Grease, Glycines and Arginines: Fitting a Nanobody to an Hpt Domain

How do you hold on to a helical surface that is oily in one spot and charged in the next? That is the problem posed by this Hpt domain-containing protein from Hyphomicrobiales. Its binding site mixes leucine, phenylalanine and valine with a run of glycines and alanine, where there is little side chain to grip. Around them sit several arginines and a few acids. A binder needs hydrophobic side chains of the right size for the oily parts, and well-placed polar or charged groups for the rest.

The binder is a nanobody, which meets its target mainly through three variable loops, CDR1 to CDR3, carried on a framework. Residues are numbered sequentially along each chain. All structures and binding outcomes here are computed by a model, not measured in a laboratory.

Target sequence: MNDVPEVSTAEVAGEETFQARMTELRRRFVERTRRDADLVRTFTSRLERGEPLAGDLLRDLARTAHGLSGAAGVFGFEAISEAAHRLERRVRRLDGDVGDPRPMLATLEAELEALWARADLV
Starting nanobody: QVQLQESGGGLVQAGGSLRLSCTTSGLTSNRYVLSWFRQAPGEEREFVGAIIGGGYFEDYADSVKGRFTISRDNAKNTFYLQMNSLKTEDTAVYYCAADLRDPTDPSVSYLYWGQGTQVTVSS

Predicted structure:
Amino acid sequence: MNDVPEVSTAEVAGEETFQARMTELRRRFVERTRRDADLVRTFTSRLERGEPLAGDLLRDLARTAHGLSGAAGVFGFEAISEAAHRLERRVRRLDGDVGDPRPMLATLEAELEALWARADLV
Amino acid sequence: QVQLQESGGGLVQAGGSLRLSCTTSGLTSNRYVLSWFRQAPGEEREFVGAIIGGGYFEDYADSVKGRFTISRDNAKNTFYLQMNSLKTEDTAVYYCAADLRDPTDPSVSYLYWGQGTQVTVSS
């Protein structure tokens, strides 16, 4: 059996415990994304008012987008993962003056709202 | 291939502190859960804590909340478990584990384990 990992009894028990925890972590992830949306809205509002992009806010947004992209990918929210990834890349290039992040902010916000709508129906 | 190696275990008095390390290789994206588990003799392996998305958020078992903290050093590809206010009940072999999504099928994931490091808390 090439390519299939050997699984011990201890590893099977650990995997079952891990999967139960993953269900809980997914639920907590969905709730955490509301804070991400607050940050996205703050950034969007500042851009709409023509306010300067502060370096600390840019760093916070880039860090949040990076983590959100990874976590959403872990939990199978691919649209959110991709939107966050695209936003992160754009924000990290703003020190290089590479364009307007507002379309990517809007896309990410829309994906997060769609997530919450589905979670409420469950 | 993902490999994990724990270190930093040892003997410590109750009330003391230890920092465990989990050195990783093959984690090339942030699409993983890095976890710590522990197993005392004759008991089942128990969840201790996890860090998700390369640091997006963390979670801990109720028994260790406020005492244990997971952190990361990206430059060293190393995760840490800082254990404070240790109790004799914390005596166990501690394992780090990484759960990664299959790059060709995101509905599939693989769970990798380190070899474990012994922590012994004496009264």

In the starting model, CDR2 does much of the work. The binder's Y56 reaches across the target's F29, R32, D36, G67, L68 and A71, while its D59 forms salt bridges with the target's R21 and R28. Each variant below is built on the parent, meaning the best design so far.

Problem: Does the G53F, F57Q variant, with two replacements in CDR2, bind the target less well than the parent?

Solution: No, it is predicted to bind about as well, so the parent stays. G53 barely touches the target, whereas F53 packs on the target's H66 and G70. F57 packs on L25, F29 and F75; Q57 instead hydrogen-bonds to the backbone of L25 and F29 and rests on R28 and F29. The binder's N30 loses its hydrogen bond to the backbone of H66. Gains and losses may offset each other, but the pair can't be separated.

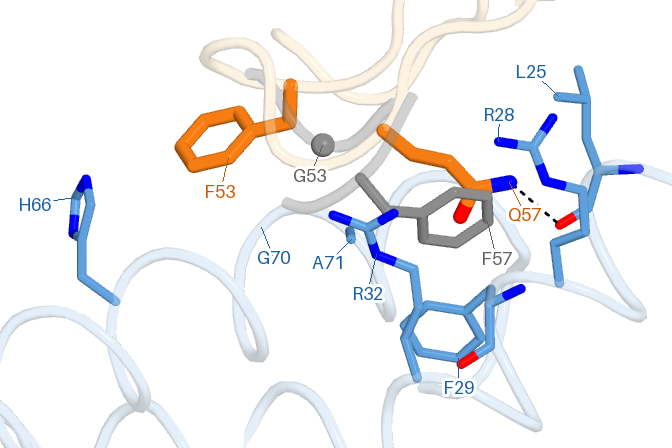
G53F and F57Q near the target's L25, F29, H66 and G70, with old side chains in gray, new ones in orange and target residues in blue. Throughout, dashed lines are the polar contacts of just the one model drawn; the description keeps to bonds found in a majority of the models.

Problem: What's the binding verdict on R101N, a replacement in CDR3?

Solution: Indifferent: no real change is predicted, and the parent is kept. R101 packs on the target's V74 and hydrogen-bonds to its backbone. The shorter N101 barely touches G73 and V74. The lost contacts seem to matter little in this setting, perhaps because the rest of the interface holds without them.

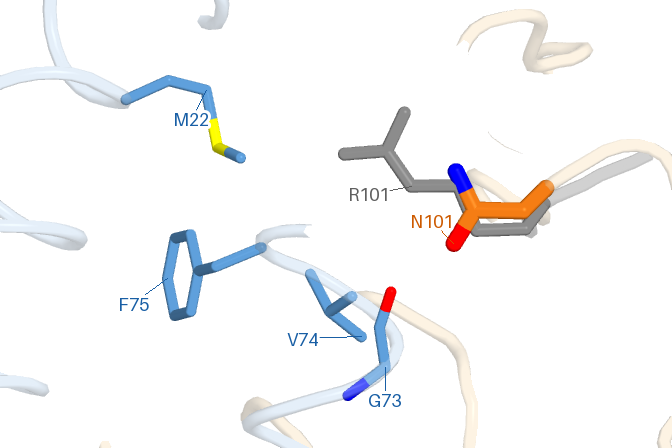
R101N beside the target's M22, G73, V74 and F75.

Problem: What is the expected binding outcome of I52V, a replacement in CDR2?

Solution: Probably improved binding, so V52 is carried forward into a new parent. I52 packs on the target's L25, A71 and F75; V52 keeps L25 and F75 but gives up A71. The contact list gets shorter, so it doesn't explain the gain. One inference is that the smaller side chain sits more comfortably in a tight spot.

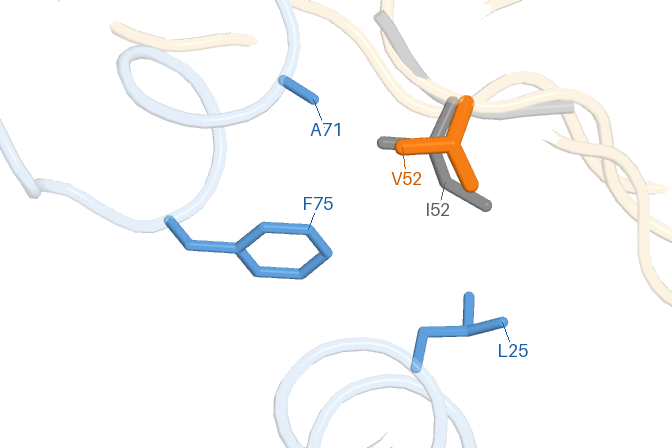
I52V beside the target's L25, A71 and F75.

Problem: Does the Y56I, D59N variant, again in CDR2, bind the target less well than the parent?

Solution: Yes, far less well by prediction, and neither replacement is kept. Y56 packs broadly, hydrogen-bonds to D36 and makes a backbone hydrogen bond to R32. I56 packs only on G67. N59 still packs on L25 and R28 and hydrogen-bonds to R28, but the salt bridges to R21 and R28 are gone. The whole binding pose shifts. Losing the aromatic ring and the negative charge together plausibly hurts, though this variant can't apportion the blame.

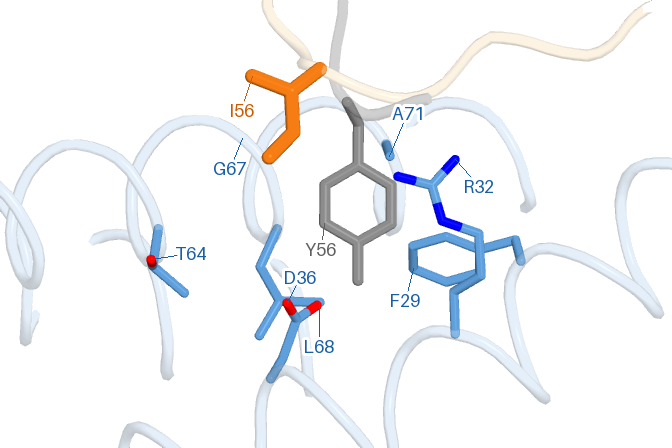
Y56I near the target's F29, R32, D36, G67 and L68.

Problem: What's the binding verdict on F57L in CDR2?

Solution: Indifferent: the model expects no real change, and F57 stays in the parent. F57 packs on the target's L25, R28 and F29. L57 holds R28 and F29 and trades L25 for R32. Both side chains are hydrophobic, which may be why either one serves.

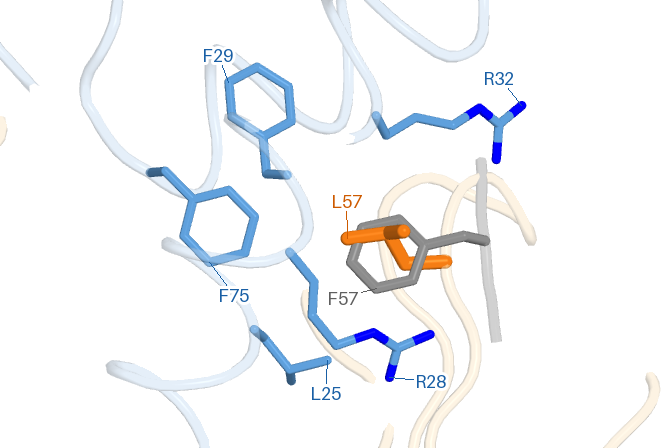
F57L beside the target's L25, R28, F29 and R32.

Problem: What is the expected binding outcome of F57W in CDR2 combined with Y110F in CDR3?

Solution: Probably diminished binding, so the parent is unchanged. W57 actually touches more of the target, adding R32 and F75 to L25, R28 and F29. Its neighbours pay, however: V52 loses L25, and Y56 loses its packing on R32 and its backbone hydrogen bond there. Residue 110 has no steady target contact before or after. Tryptophan's extra bulk may crowd the loop, although the two replacements were not tested apart.

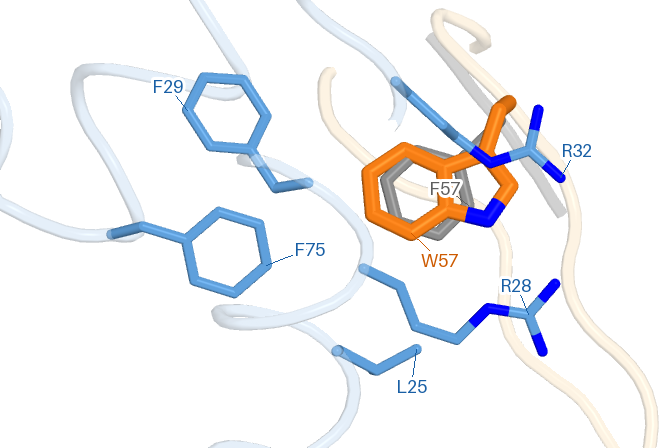
F57W beside the target's L25, R28, F29, R32 and F75.

Problem: Does the V33M variant, changed in CDR1, bind the target less well than the parent?

Solution: No, about equally well in the prediction, and V33 is retained. V33 packs on the target's M22, and the longer M33 reaches F18 and L25 as well. Meanwhile V52 loses L25 and F57 swaps R28 for F75. The extra hydrophobic contact may simply be cancelled by those shifts nearby.

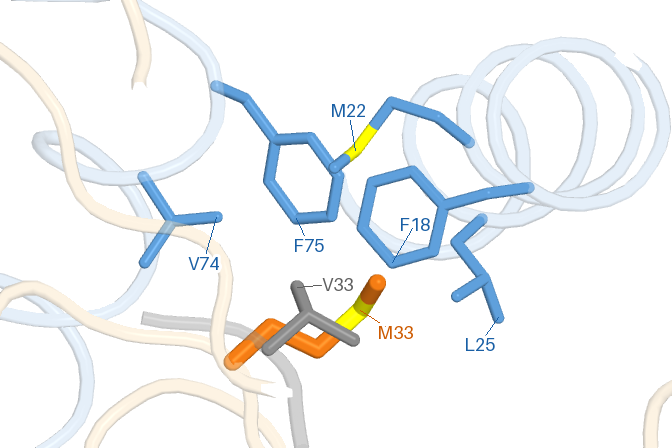
V33M among the target's F18, M22, L25, V74 and F75.

Problem: What's the binding verdict on V33T in CDR1 with R101Y and Y112F in CDR3?

Solution: Unfavorable: weaker binding is predicted, and none of the three is adopted. T33 still packs on the target's M22. Y101 keeps a hydrogen bond to the backbone of V74 and packs on that residue, but loses the bond to the backbone of G73. Residue 112 has no steady contact either way. These small changes don't clearly account for the drop.

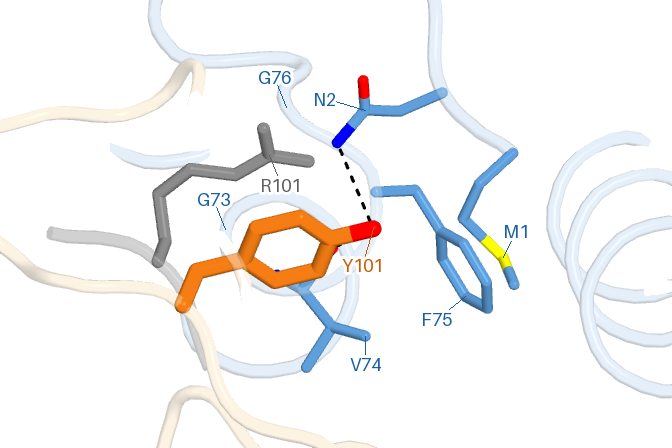
R101Y near the target's N2, G73, V74 and F75.

Problem: What is the expected binding outcome of R31Y in CDR1, Y56F in CDR2 and Y112N in CDR3?

Solution: Probably diminished binding, so the parent stands. Y31 packs on the target's G70 and G73 but gives up the arginine's salt bridge with E78 and hydrogen bond to S81. F56 keeps its backbone hydrogen bond to R32, yet loses the bond to D36 and some packing. Residue 112 again makes no steady contact. The pose shifts too. Phenylalanine lacks tyrosine's hydroxyl, which fits the loss at D36, but the weakening can't be pinned on one replacement.

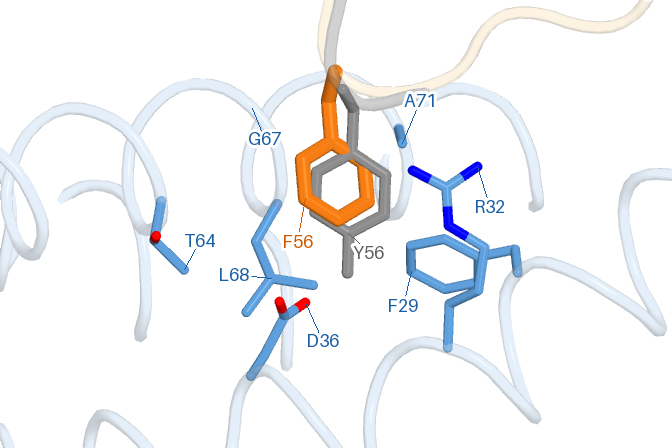
Y56F near the target's F29, R32, D36, G67 and L68.

Problem: Does the Y56D variant, a single replacement in CDR2, bind the target less well than the parent?

Solution: Yes, far less well according to the model, and Y56 stays. D56 barely touches the target's R63, H66 and G67, in place of the tyrosine's wide packing and its hydrogen bonds to R32 and D36. The pose shifts, and N30 loses its contacts with H66 and G70. With nothing else changed, the drop belongs to this position. A small, charged side chain probably can't stand in for a large aromatic one here.

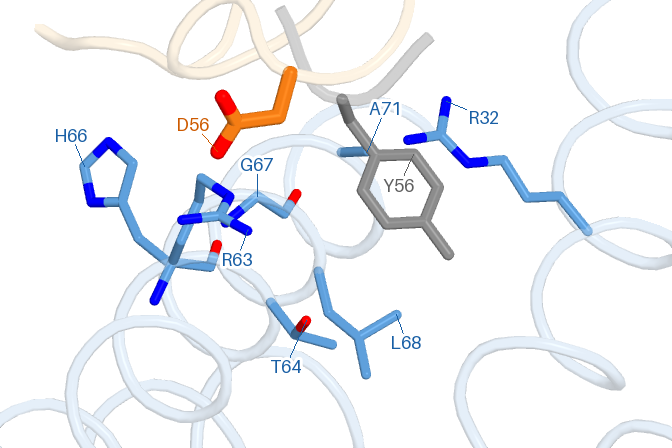
Y56D near the target's R32, R63, H66, G67 and A71.

Problem: What's the binding verdict on V52L in CDR2?

Solution: Unfavorable: weaker binding is expected, and V52 is kept. L52 packs on the target's A71 and F75 but loses L25. V33 gains a contact with V74, which doesn't rescue the design. Like the original isoleucine, leucine is larger than valine, so size again looks like a plausible limit.

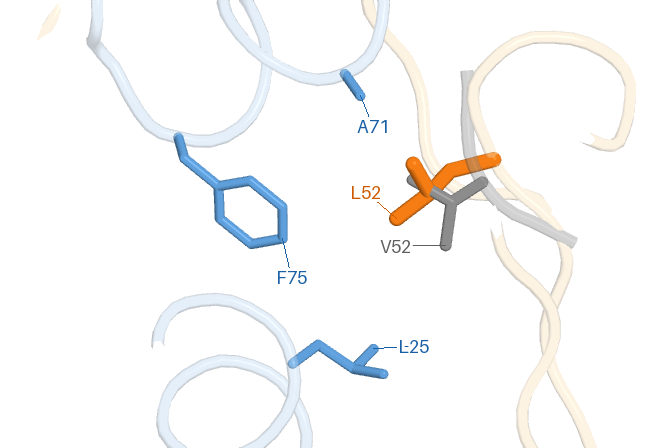
V52L beside the target's L25, A71 and F75.

Problem: What is the expected binding outcome of N30Q in CDR1, A50P in CDR2 and P106I in CDR3?

Solution: Probably diminished binding, and the parent is unchanged. Q30 hydrogen-bonds to H66 but no longer to its backbone, and loses packing on G70. P50 gains packing on L25, while I106 gives up the proline's contact with E78. Elsewhere, R31 loses S81, V52 loses L25 and F57 loses R28. The scattered losses fit a weaker interface, without showing which replacement is responsible.

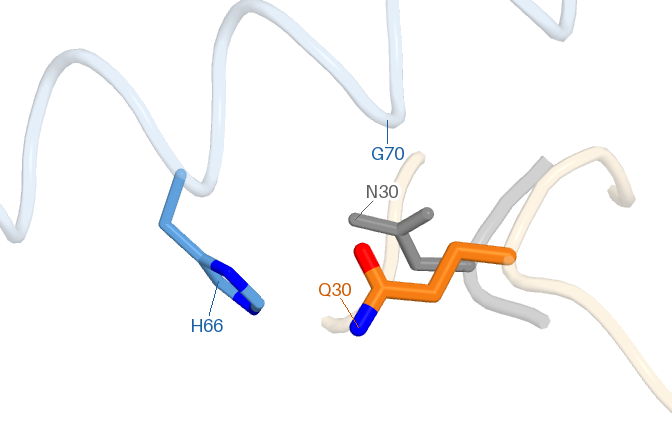
N30Q beside the target's H66 and G70.

Problem: Does the variant with N30D and V33P in CDR1 and P106V in CDR3 bind the target less well than the parent?

Solution: Yes, far less well in the prediction, so all three are dropped. D30 has no steady target contact, losing both H66 and G70. P33 still packs on M22 and adds V74, while V106 loses E78. R31 and V52 also lose packing. The missing N30 contacts may contribute, but the three changes remain entangled.

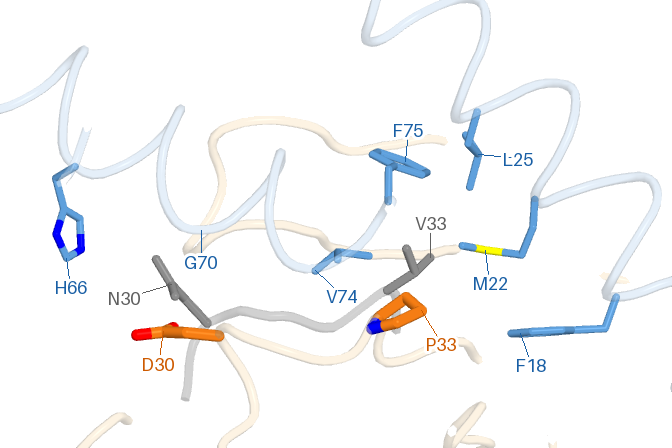
N30D and V33P near the target's M22, H66, G70 and V74.

Problem: What's the binding verdict on Y56L in CDR2 with R101Y and L111D in CDR3?

Solution: Unfavorable: much weaker binding is predicted, and the parent remains. The model doesn't settle on a trustworthy arrangement for this variant, so there are no new contacts to interpret. In the parent, Y56 is the broad CDR2 anchor, R101 hydrogen-bonds to the backbone of G73 and V74, and L111 packs on F18. Removing the tyrosine's ring is a plausible part of the problem, not a proven one.

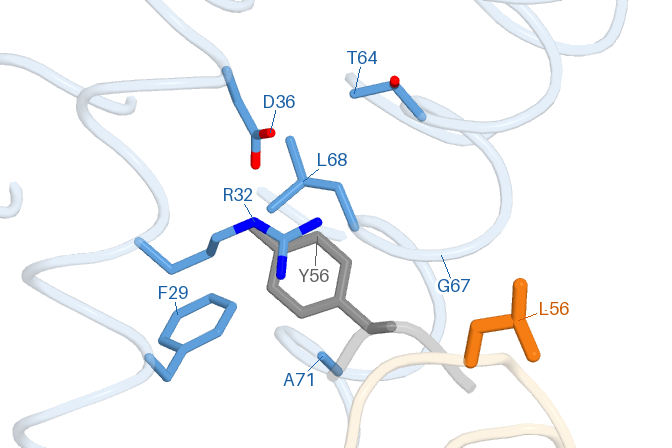
Y56L laid onto the earlier design's pose, near the target's F29, R32, D36, G67 and L68.

Problem: What is the expected binding outcome of R31S in CDR1 with R101N and L111R in CDR3?

Solution: Probably improved binding, and all three replacements join V52 in the new parent. S31 keeps packing on the target's G73 but loses E78 and S81. N101 preserves the hydrogen bonds to the backbone of G73 and V74. R111 still packs on F18, and adds a salt bridge with E15 and a backbone-to-backbone hydrogen bond with E6. Pairing a positive side chain with E15 is a likely benefit, though the trio was not split.

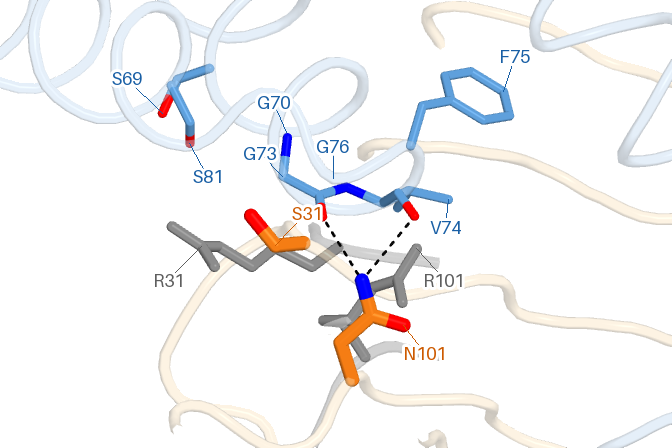
R31S and R101N near the target's G70, G73, V74 and S81.

Problem: Does the variant with Y56H and F57N in CDR2 and V108G in CDR3 bind the target less well than the parent?

Solution: Yes, far less well by the model's estimate, and the parent holds. H56 retains only the backbone hydrogen bond to R32. N57 hydrogen-bonds to the backbone of L25 but loses packing on R28, R32 and F75. Residue 108 has no steady contact in either design. The pose shifts as well. Trading two large aromatic side chains for smaller, more polar ones probably strips away needed packing, with the shares unresolved.

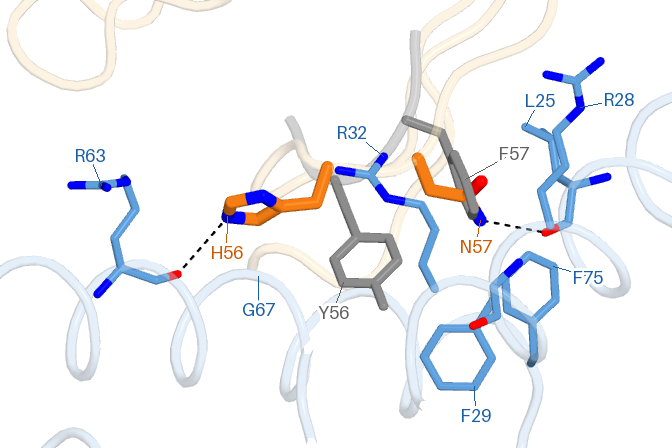
Y56H and F57N near the target's L25, R28, F29, R32 and G67.

Problem: What's the binding verdict on G53A with F57L, both in CDR2?

Solution: Favorable: stronger binding is predicted, and both replacements are carried forward. G53 barely touches the target, while A53 packs on G70 and A71. L57 keeps L25, R28 and F29 but drops R32 and F75. S31 now packs on G70 and hydrogen-bonds to its backbone, and V52 gains A71. A small hydrophobic side chain at 53 seems to suit this glycine-and-alanine patch, though the pair's effects aren't separated.

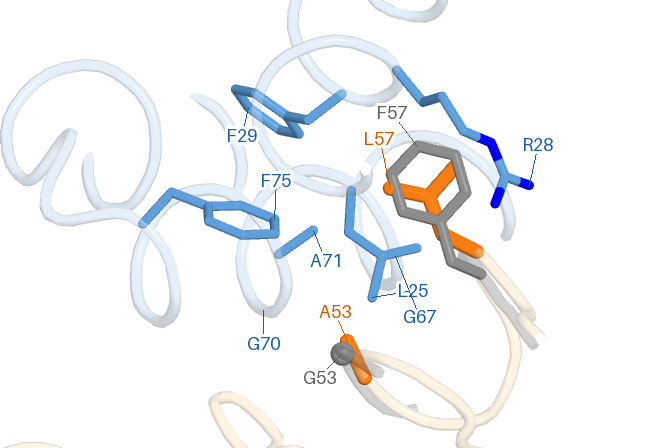
G53A and F57L near the target's L25, F29, G70 and A71.

This last variant is the best overall, predicted to bind far better than the starting design. It carries R31S, I52V, G53A, F57L, R101N and L111R.

Final nanobody: QVQLQESGGGLVQAGGSLRLSCTTSGLTSNSYVLSWFRQAPGEEREFVGAIVAGGYLEDYADSVKGRFTISRDNAKNTFYLQMNSLKTEDTAVYYCAADLNDPTDPSVSYRYWGQGTQVTVSS

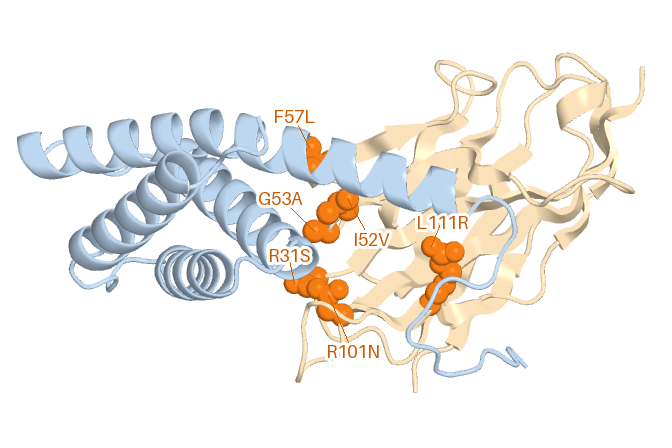
The whole final complex, with the target in pale blue, the binder in pale orange and the side chains that differ from the start as orange spheres.

So what does this target want from a binder? The predictions favor a CDR2 built around Y56, which covers the target's F29, G67, L68 and A71 and bonds to R32 and D36. Every variant that replaces it is predicted to be weaker, and the aspartate swap shows this on its own. Position 52 favors valine over the bulkier isoleucine and leucine. Position 57 wants a hydrophobic side chain for L25, R28 and F29: leucine and phenylalanine both serve, while tryptophan and asparagine appear only in weaker combinations. Alanine at 53 looks promising against G70 and A71.

Around that core, polar and charged groups have specific partners. An arginine at 111 can pair with E15 while still covering F18. D59 bridges to R21, and its one replacement came in a much weaker pair. N30 is best kept for H66, with the caution that its replacements were never tested alone. Position 101 tolerates asparagine, and position 33 accepts valine or methionine.

What to avoid, then, is losing the tyrosine at 56, overfilling position 52, or counting contacts as if each were a gain. Several variants touch more of the target at the changed residue and are still not predicted to bind better.